Side-chain changes in a nanobody against an Alistipes AhpC/TSA family protein

The target is an AhpC/TSA family protein from Alistipes, possibly a single domain of it.

Target sequence: MKKVLLIWLLAAGFASAGATAQNIALGERVPELKIQTWLDNRQPEPAPTTYIEFFHSTNPACKTSLERLKEITGKSGTKLRVIVVTKEDPAKIAPLLRPYLSERISVGLNAEKSFTAFGVSYLPFGVLTDAKNRTLWMGNSLQINEKLIEQSTR

Starting nanobody, numbered sequentially along the chain: QVQLVESGGGLVQAGGSLRLSCAASGFTDPILDIYWYRQAPGKEREWVAAILIIINLIRYADSVKGRFTISRDNAKNTVYLQMNSLKPEDTAVYYCNVTTRSRSGIYEQYWGQGTQVTVSA

Structure prediction before any mutation:
């Protein structure tokens, strides 16, 4: 089973060279988010679907992605939660991220180990998971939308 | 009529100390964060010290750790920055800043007018 998957991934060759920098694969469980501290103590609410967003303030596209995710969560009701993770100093990042906090959006602080565990190599990057933390979709967060989420969760 | 008023700036020789105050008045929403920022001529504004009240976190920029101490006096509704072992590179306008959250969940930021600190060699 795993050997067959590895052979097929290797056979995809040079076209997937950028994808091999990431430590997750479709259908597999994501690494555990080991978040000890949540911005304003606002822990994630349960949801059948989770979008994990990797954020860094020095990339303007990350702010654009958050605006889009805020809109998406507003349309998705209780079916989707967003977990934004950051490795920047909480004192620097709190004012920037606090406007995005909601019942559907939480911010995990001090998440450098999560960036490493997911093998994050570009931003904005995100991972869509089901309730069992299995990867349904991953990629550039500017490409995520409600239709993609619905198609990925059927 | 929300106000933040900084005071305590001035001219001091290197190695000296100053204590900045930020008096807060007119706030009806809870204060969540308390910051000191500084801005040197020709440079971007940078944070110096912070209290994130909800998660009980006090943080300092690396350049001031061990020399500066942020504190608050809730009875006087005042925030302090004790600055010791001052260096010429600490020369800047110092601003206090607070973040509030309304009952409806709207976050607002408020800035003081700033107080000048000048550290002579």
């Amino acid at each position: 089973m795993k050997k067959v998957l590895l052979i097929w991934l290797l056979a995809a060759g040079f076209a997937s060279a950028g994808a091999t920098a990431q430590n997750i694969a479709l259908g597999e469980r994501v690494p555990e988010l080991k978040i000890q501290t949540w911005l304003d103590n606002r822990q994630p609410e349960p949801a059948p679907t989770t979008y994990i967003e990797f954020f860094h303030s020095t990339n303007p596209a990350c702010k654009t992605s958050l605006e889009r995710l805020k809109e998406i969560t507003g349309k998705s009701g209780t079916k989707l939660r967003v977990i934004v993770v950051t490795k920047e100093d909480p004192a620097k990042i709190a004012p920037l991220l606090r406007p995005y906090l909601s019942e559907r959006i939480s911010v995990g602080l001090n998440a450098e180990k999560s960036f490493t565990a997911f093998g994050v190599s570009y931003l904005p990057f995100g991972v869509l998971t089901d309730a069992k933390n299995r990867t349904l979709w991953m990629g550039n967060s500017l490409q995520i939308n409600e239709k993609l989420i619905e198609q990925s969760t059927r | 009529q929300v106000q933040l008023v900084e005071s305590g700036g001035g001219l001091v020789q290197a190695g000296g100390s100053l204590r900045l105050s930020c008096a807060a008045s007119g706030f009806t929403d809870p204060i969540l964060d308390i910051y000191w920022y500084r801005q040197a001529p020709g440079k971007e504004r940078e944070w110096v010290a912070a209290i994130l009240i909800i998660i009980n976190l006090i943080r300092y920029a690396d350049s001031v750790k061990g020399r500066f101490t942020i504190s608050r006096d809730n009875a006087k509704n005042t925030v302090y920055l004790q600055m010791n072992s001052l260096k010429p590179e600490d020369t800047a306008v110092y601003y206090c800043n607070v973040t509030t959250r309304s009952r409806s969940g709207i976050y607002e930021q408020y800035w003081g007018q700033g107080t000048q600190v000048t550290v002579s060699a």

Every structure and every judgment about binding here comes from computation rather than measurement.

The first mutant is R103P, in the binder's CDR3, where the arginine makes no lasting contact with the target. Predicted binding is essentially unchanged, so the starting design remains the running best. Proline finds no lasting contact either, which probably explains the tolerance. Binder D33 also loses its close approach to the like-charged target D40, with no evident benefit.

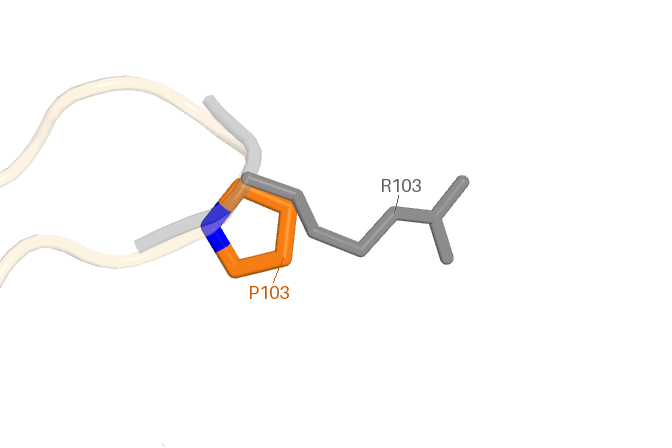
R103P is shown with the old side chain in gray and the new one in orange, while target residues, blue in the close-ups, are too distant to appear here. Here and below, any dashes link polar atoms that lie close in one sampled model; the text counts only contacts that most of the models share.

Y35Q changes a CDR1 tyrosine that rests against target A91 and P95 and hydrogen-bonds to the A91 backbone. Predicted affinity is much lower, and the tyrosine stays. Glutamine only grazes those two residues. Elsewhere, binder L32 gains contact with target R98, while binder I54 loses a backbone hydrogen bond to target N41. A flexible amide apparently cannot replace a ring that both covers this helical surface and reaches its backbone.

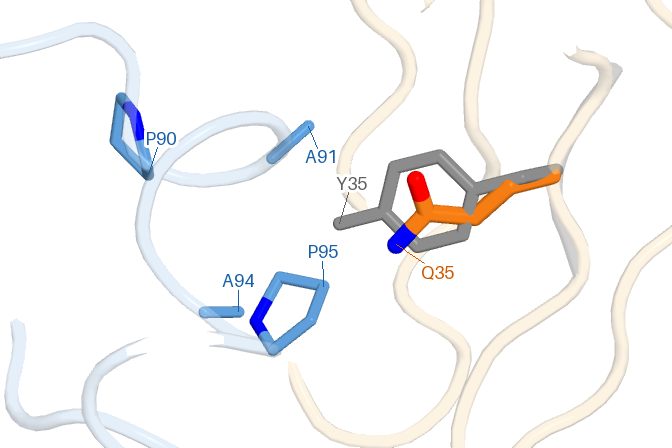
Y35Q is shown with target P90, A91, A94 and P95.

In CDR2, L57W replaces a leucine that lies against target P90. The substitution is computed to be unfavorable and is dropped. Tryptophan still touches P90 and also reaches target T37, L109 and N110. These contacts do not explain the decline, but they show that touching more of the target need not improve a design.

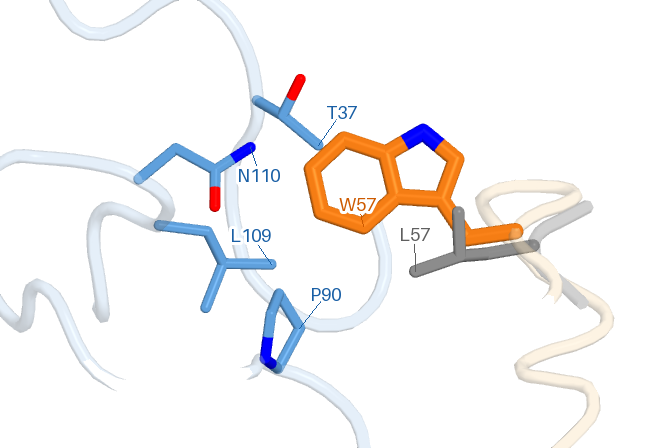
L57W is shown with target T37, P90, L109 and N110.

D33S alters a CDR1 aspartate that forms a salt bridge with target R98 and sits near the negative target D40. Predicted binding is stronger, and this mutant becomes the running best. Serine hydrogen-bonds to R98, while binder L52 loses contact with target A91. A small, neutral hydroxyl plausibly suits a spot near both charges. Relief of repulsion may be only part of the reason, since R103P also removes the approach to D40 and gains nothing.

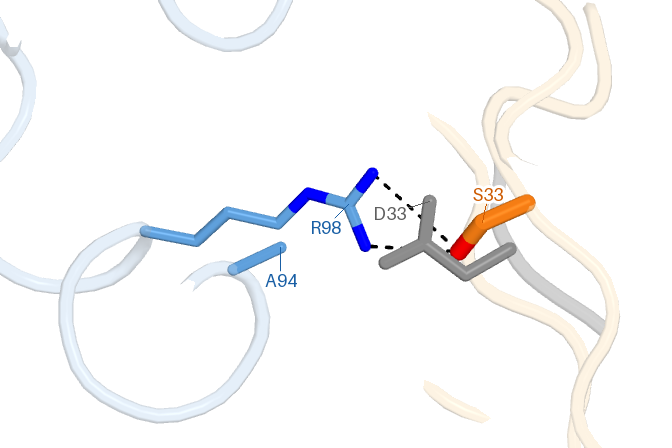
D33S is shown with target A94 and R98.

L52F changes a CDR2 leucine whose contact is now with target P90. It is expected to enhance affinity and joins D33S in the running best. Phenylalanine lies across target P90, A91 and A94. Proline and alanines offer a shallow nonpolar patch, which a flat ring probably covers better than a branched chain does.

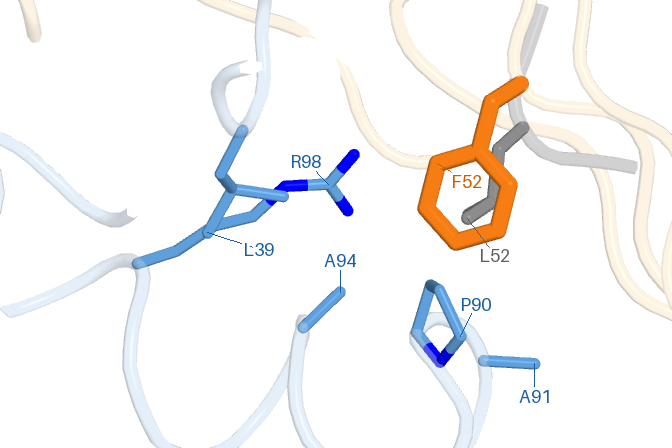
L52F is shown with target L39, P90, A91, A94 and R98.

S33G removes the CDR1 serine side chain that hydrogen-bonds to target R98. Predicted binding is far weaker, so serine is retained. The mutant cannot be placed reliably on the target, leaving its contacts unknown. Glycine has no hydroxyl to offer R98 and may also loosen the loop.

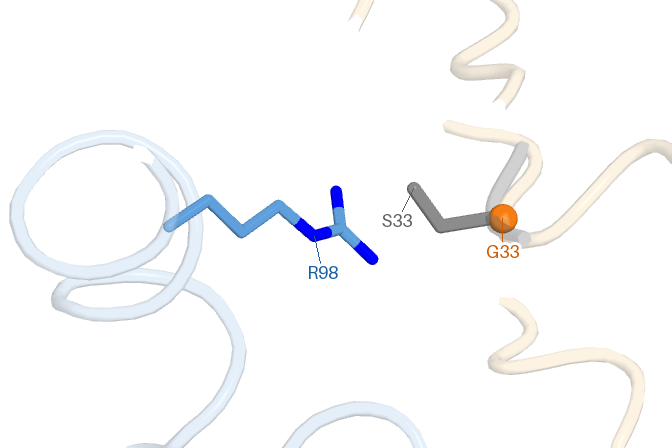
S33G is overlaid on the earlier design's pose beside target R98.

Y35V revisits the CDR1 tyrosine that touches target A91 and P95 and bonds to the A91 backbone. This is computed to be strongly unfavorable and is set aside. No dependable arrangement of the complex emerges. Since neither polar glutamine nor nonpolar valine stands in for tyrosine, the position seems to need its combination of reach, ring and hydroxyl.

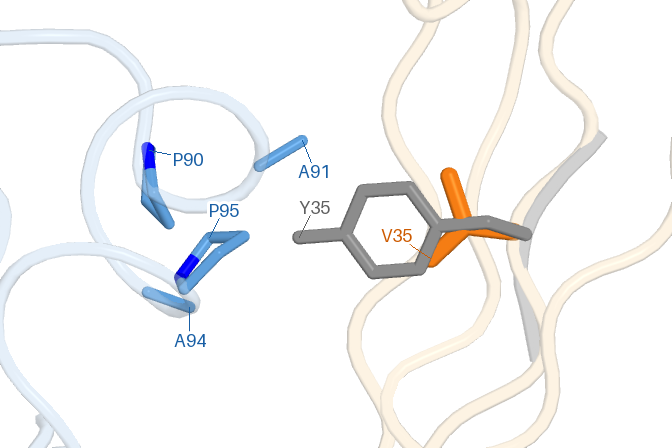
Y35V is overlaid on the earlier design's pose with target P90, A91, A94 and P95.

In CDR3, T99Q replaces a threonine that rests against target R98. Predicted affinity is higher, and the running best now carries D33S, L52F and T99Q. Glutamine hydrogen-bonds to R98. Binder R101 gains a hydrogen bond to the R98 backbone, and binder Y107 meets target P99 but gives up its bond to target D40. Binder Y35 and I54 also lose contact with target P95 and N41, respectively. The added hydrogen bonding around R98 probably outweighs these losses.

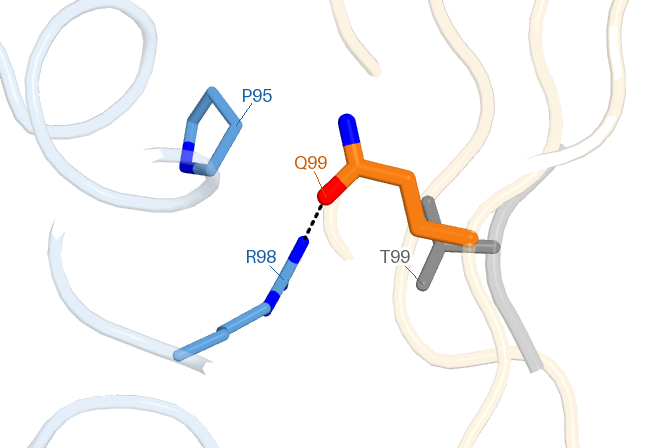
T99Q is shown with target P95 and R98.

Y107K exchanges the CDR3 tyrosine lying against target R98 and P99 for lysine. The substitution is expected to reduce affinity sharply and is not kept. The modelled complex is too uncertain to assign contacts. A likely cause is that lysine removes the aromatic surface while bringing a positive charge near R98.

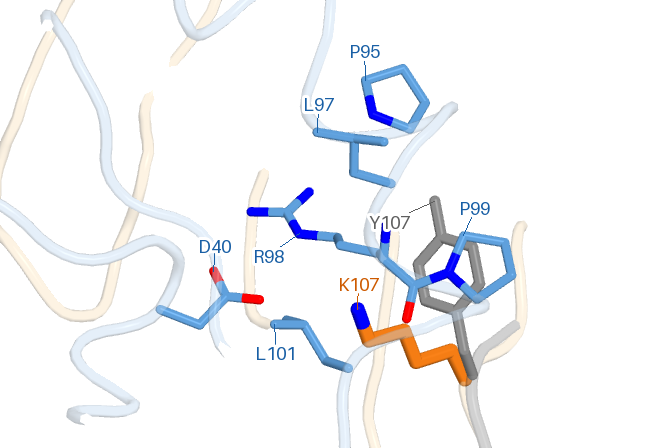
Y107K is overlaid on the earlier design's pose with target D40, P95, L97, R98, P99 and L101.

R101I changes the CDR3 arginine that bonds to the backbone of target R98 and lies near the positive target R42. Predicted binding is much weaker, and arginine stays. The mutant has no well-defined position on the target. Isoleucine removes a possible charge repulsion, but its side chain cannot donate a hydrogen bond, which may matter more.

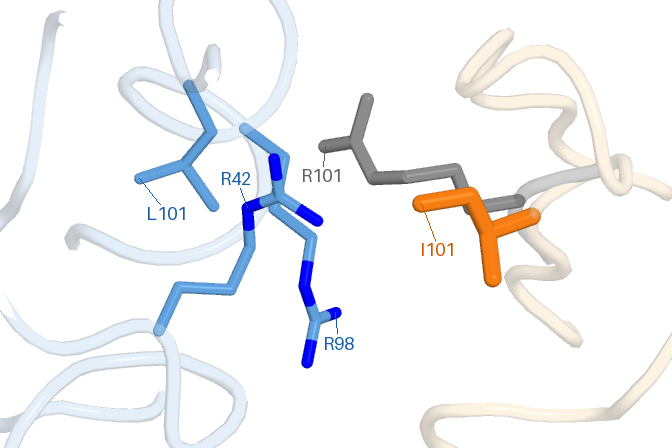
R101I is overlaid on the earlier design's pose with target R42, R98 and L101.

Q109R alters a CDR3 glutamine that only brushes target P95. Predicted affinity is far lower, leaving the running best unchanged. No trustworthy complex is obtained, and so slight an original contact does not explain so large a loss. Extra bulk and positive charge near target R98 are one possibility.

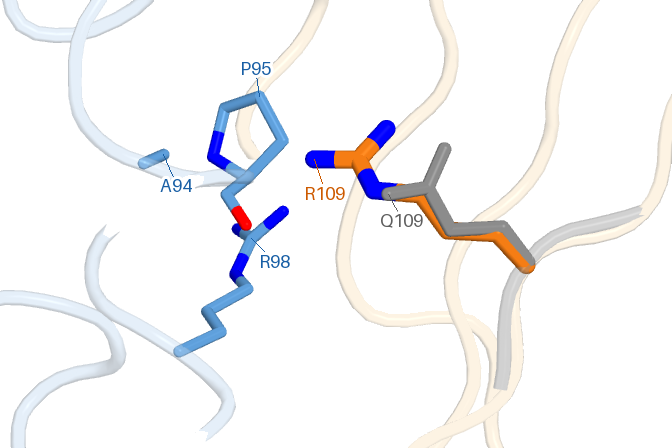
Q109R is overlaid on the earlier design's pose with target A94, P95 and R98.

In CDR1, L32W replaces a leucine that now sits against target D40 and R98. The change is computed to be highly unfavorable, so leucine remains. The binder's placement becomes uncertain. The large indole may not fit at this spot, although no clash can be confirmed.

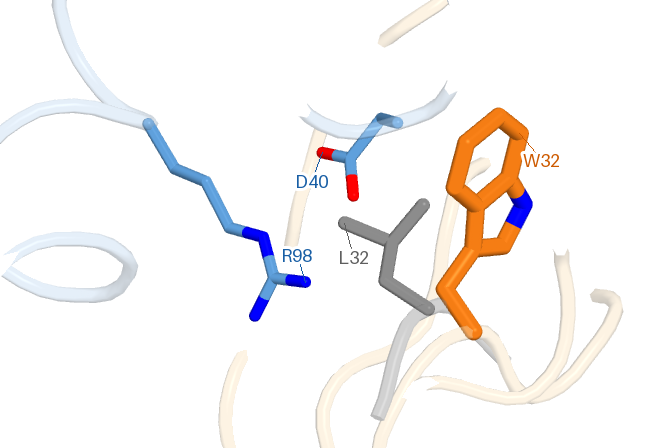
L32W is overlaid on the earlier design's pose with target D40 and R98.

F52M swaps the CDR2 ring covering target P90, A91 and A94 for methionine. Predicted binding is far weaker, and phenylalanine is retained. The binder shifts on the target and methionine has no persistent partner, while binder W47 loses target D89 and binder I55 loses target N41. Leucine and methionine are both hydrophobic, so the advantage of phenylalanine probably lies in its broad, rigid shape.

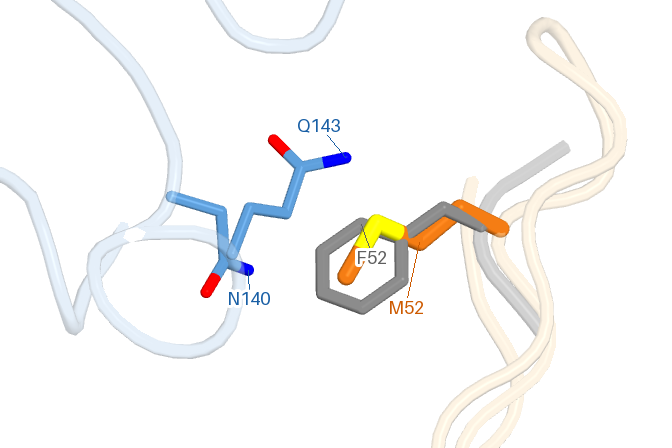
F52M is shown with the old binder overlaid on the new pose, near target N140 and Q143.

S33N puts an amide in place of the CDR1 hydroxyl that bonds to target R98. A large reduction in affinity is expected, and the substitution is discarded. The prediction settles on no reliable binding geometry. Asparagine can form hydrogen bonds, so polarity alone seems insufficient. Together with aspartate and glycine, it suggests that both the size and the hydroxyl of serine matter.

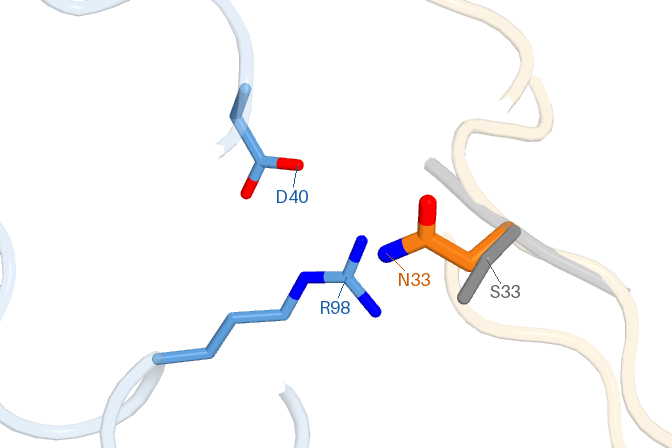
S33N is overlaid on the earlier design's pose with target D40 and R98.

Y107H places a different ring at the CDR3 position that contacts target R98 and P99. Predicted affinity is much lower, so tyrosine stays. New contacts cannot be read from the uncertain complex. Histidine is mostly neutral, so charge is unlikely to account for both this result and that of lysine. Loss of the larger tyrosine surface would fit both.

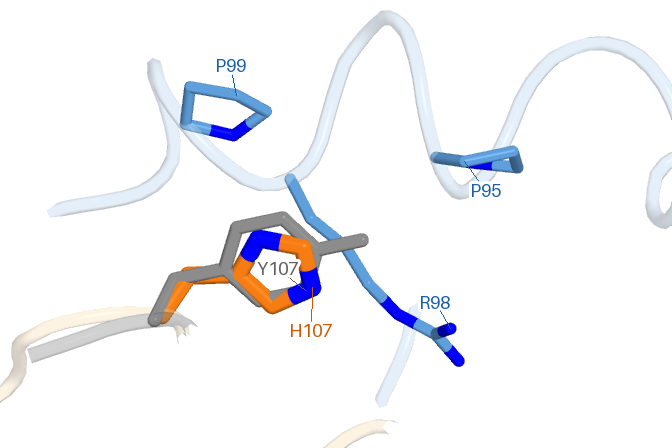
Y107H is overlaid on the earlier design's pose with target P95, R98 and P99.

R101E reverses the charge of the CDR3 arginine that sits near target R42 and bonds to the target R98 backbone. It is computed to be very unfavorable and is not carried forward. The mutant cannot be positioned with confidence. Glutamate might attract R42, but like isoleucine it lacks a side-chain donor, which again points to the reach and hydrogen bonding of arginine.

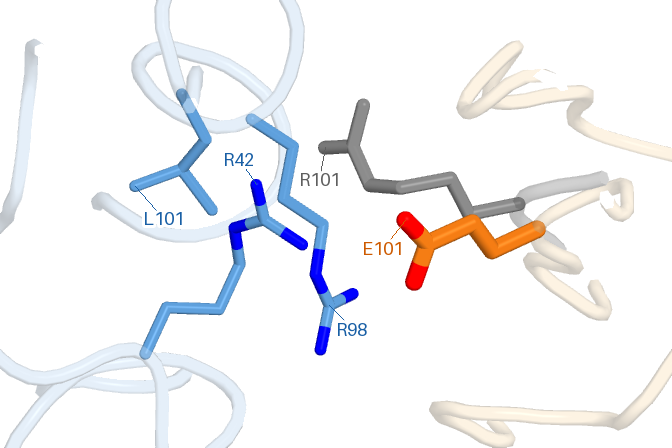
R101E is overlaid on the earlier design's pose with target R42, R98 and L101.

In CDR2, R59H replaces an arginine that forms a salt bridge with target D89 and touches target A91. Predicted binding is weaker, and arginine is kept. Histidine hydrogen-bonds to D89 and contacts target P90, while binder L57 loses its own contact with P90. A hydrogen bond probably recovers only part of what the charge pair provides.

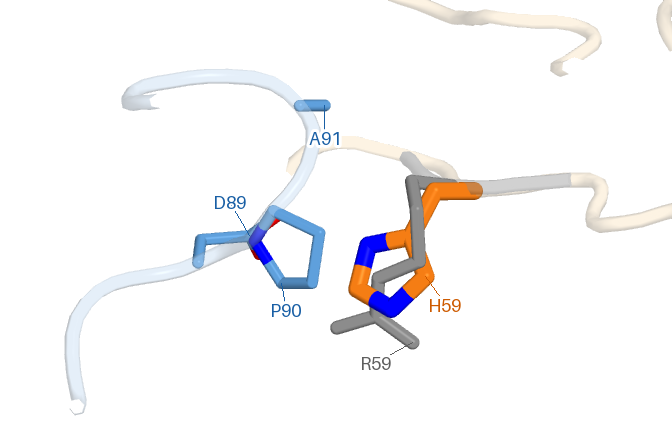
R59H is shown with target D89, P90 and A91.

The best design overall carries D33S, L52F and T99Q. Its predicted binding is much stronger than that of the starting nanobody, and its interface is modelled with confidence.

Final sequence: QVQLVESGGGLVQAGGSLRLSCAASGFTDPILSIYWYRQAPGKEREWVAAIFIIINLIRYADSVKGRFTISRDNAKNTVYLQMNSLKPEDTAVYYCNVQTRSRSGIYEQYWGQGTQVTVSA

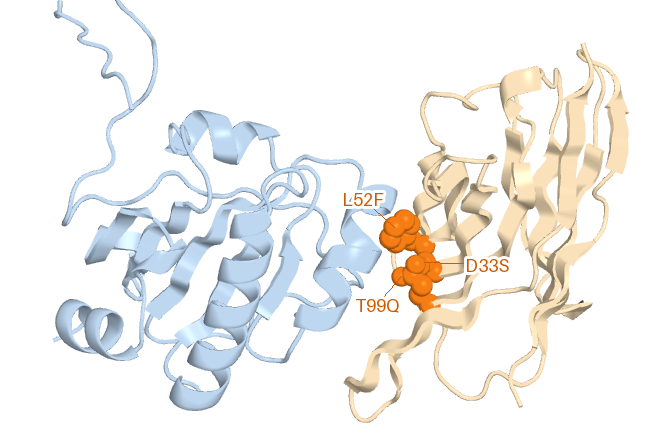
The whole final complex is shown with the target in pale blue, the binder in pale orange and the side chains that differ from the start as orange spheres.

Against this target, the predictions favor a binder that covers the nonpolar helical patch at target P90, A91 and A94 with aromatic side chains. Binder F52 spans the patch, Y35 bonds to its backbone, and framework W47, which is not varied, lies against target D89, A91 and K92. At the edge, the binder does better with a modest leucine at 57 and with an arginine at 59 to pair with target D89.

The predictions also favor surrounding target R98 with hydrogen bonds and close-fitting side chains. On the binder, that means a small hydroxyl at 33, glutamine at 99 and the long donor arginine at 101, flanked by L32 and Y107. Binder I54 and I55, also untested, add contact with the target loop at D40 and N41. The binder changes to avoid, by these predictions, are giving up the large rings at 35, 52 and 107, shrinking or enlarging S33, replacing the arginines at 59 and 101, adding tryptophan at 32 or 57, and introducing arginine at 109.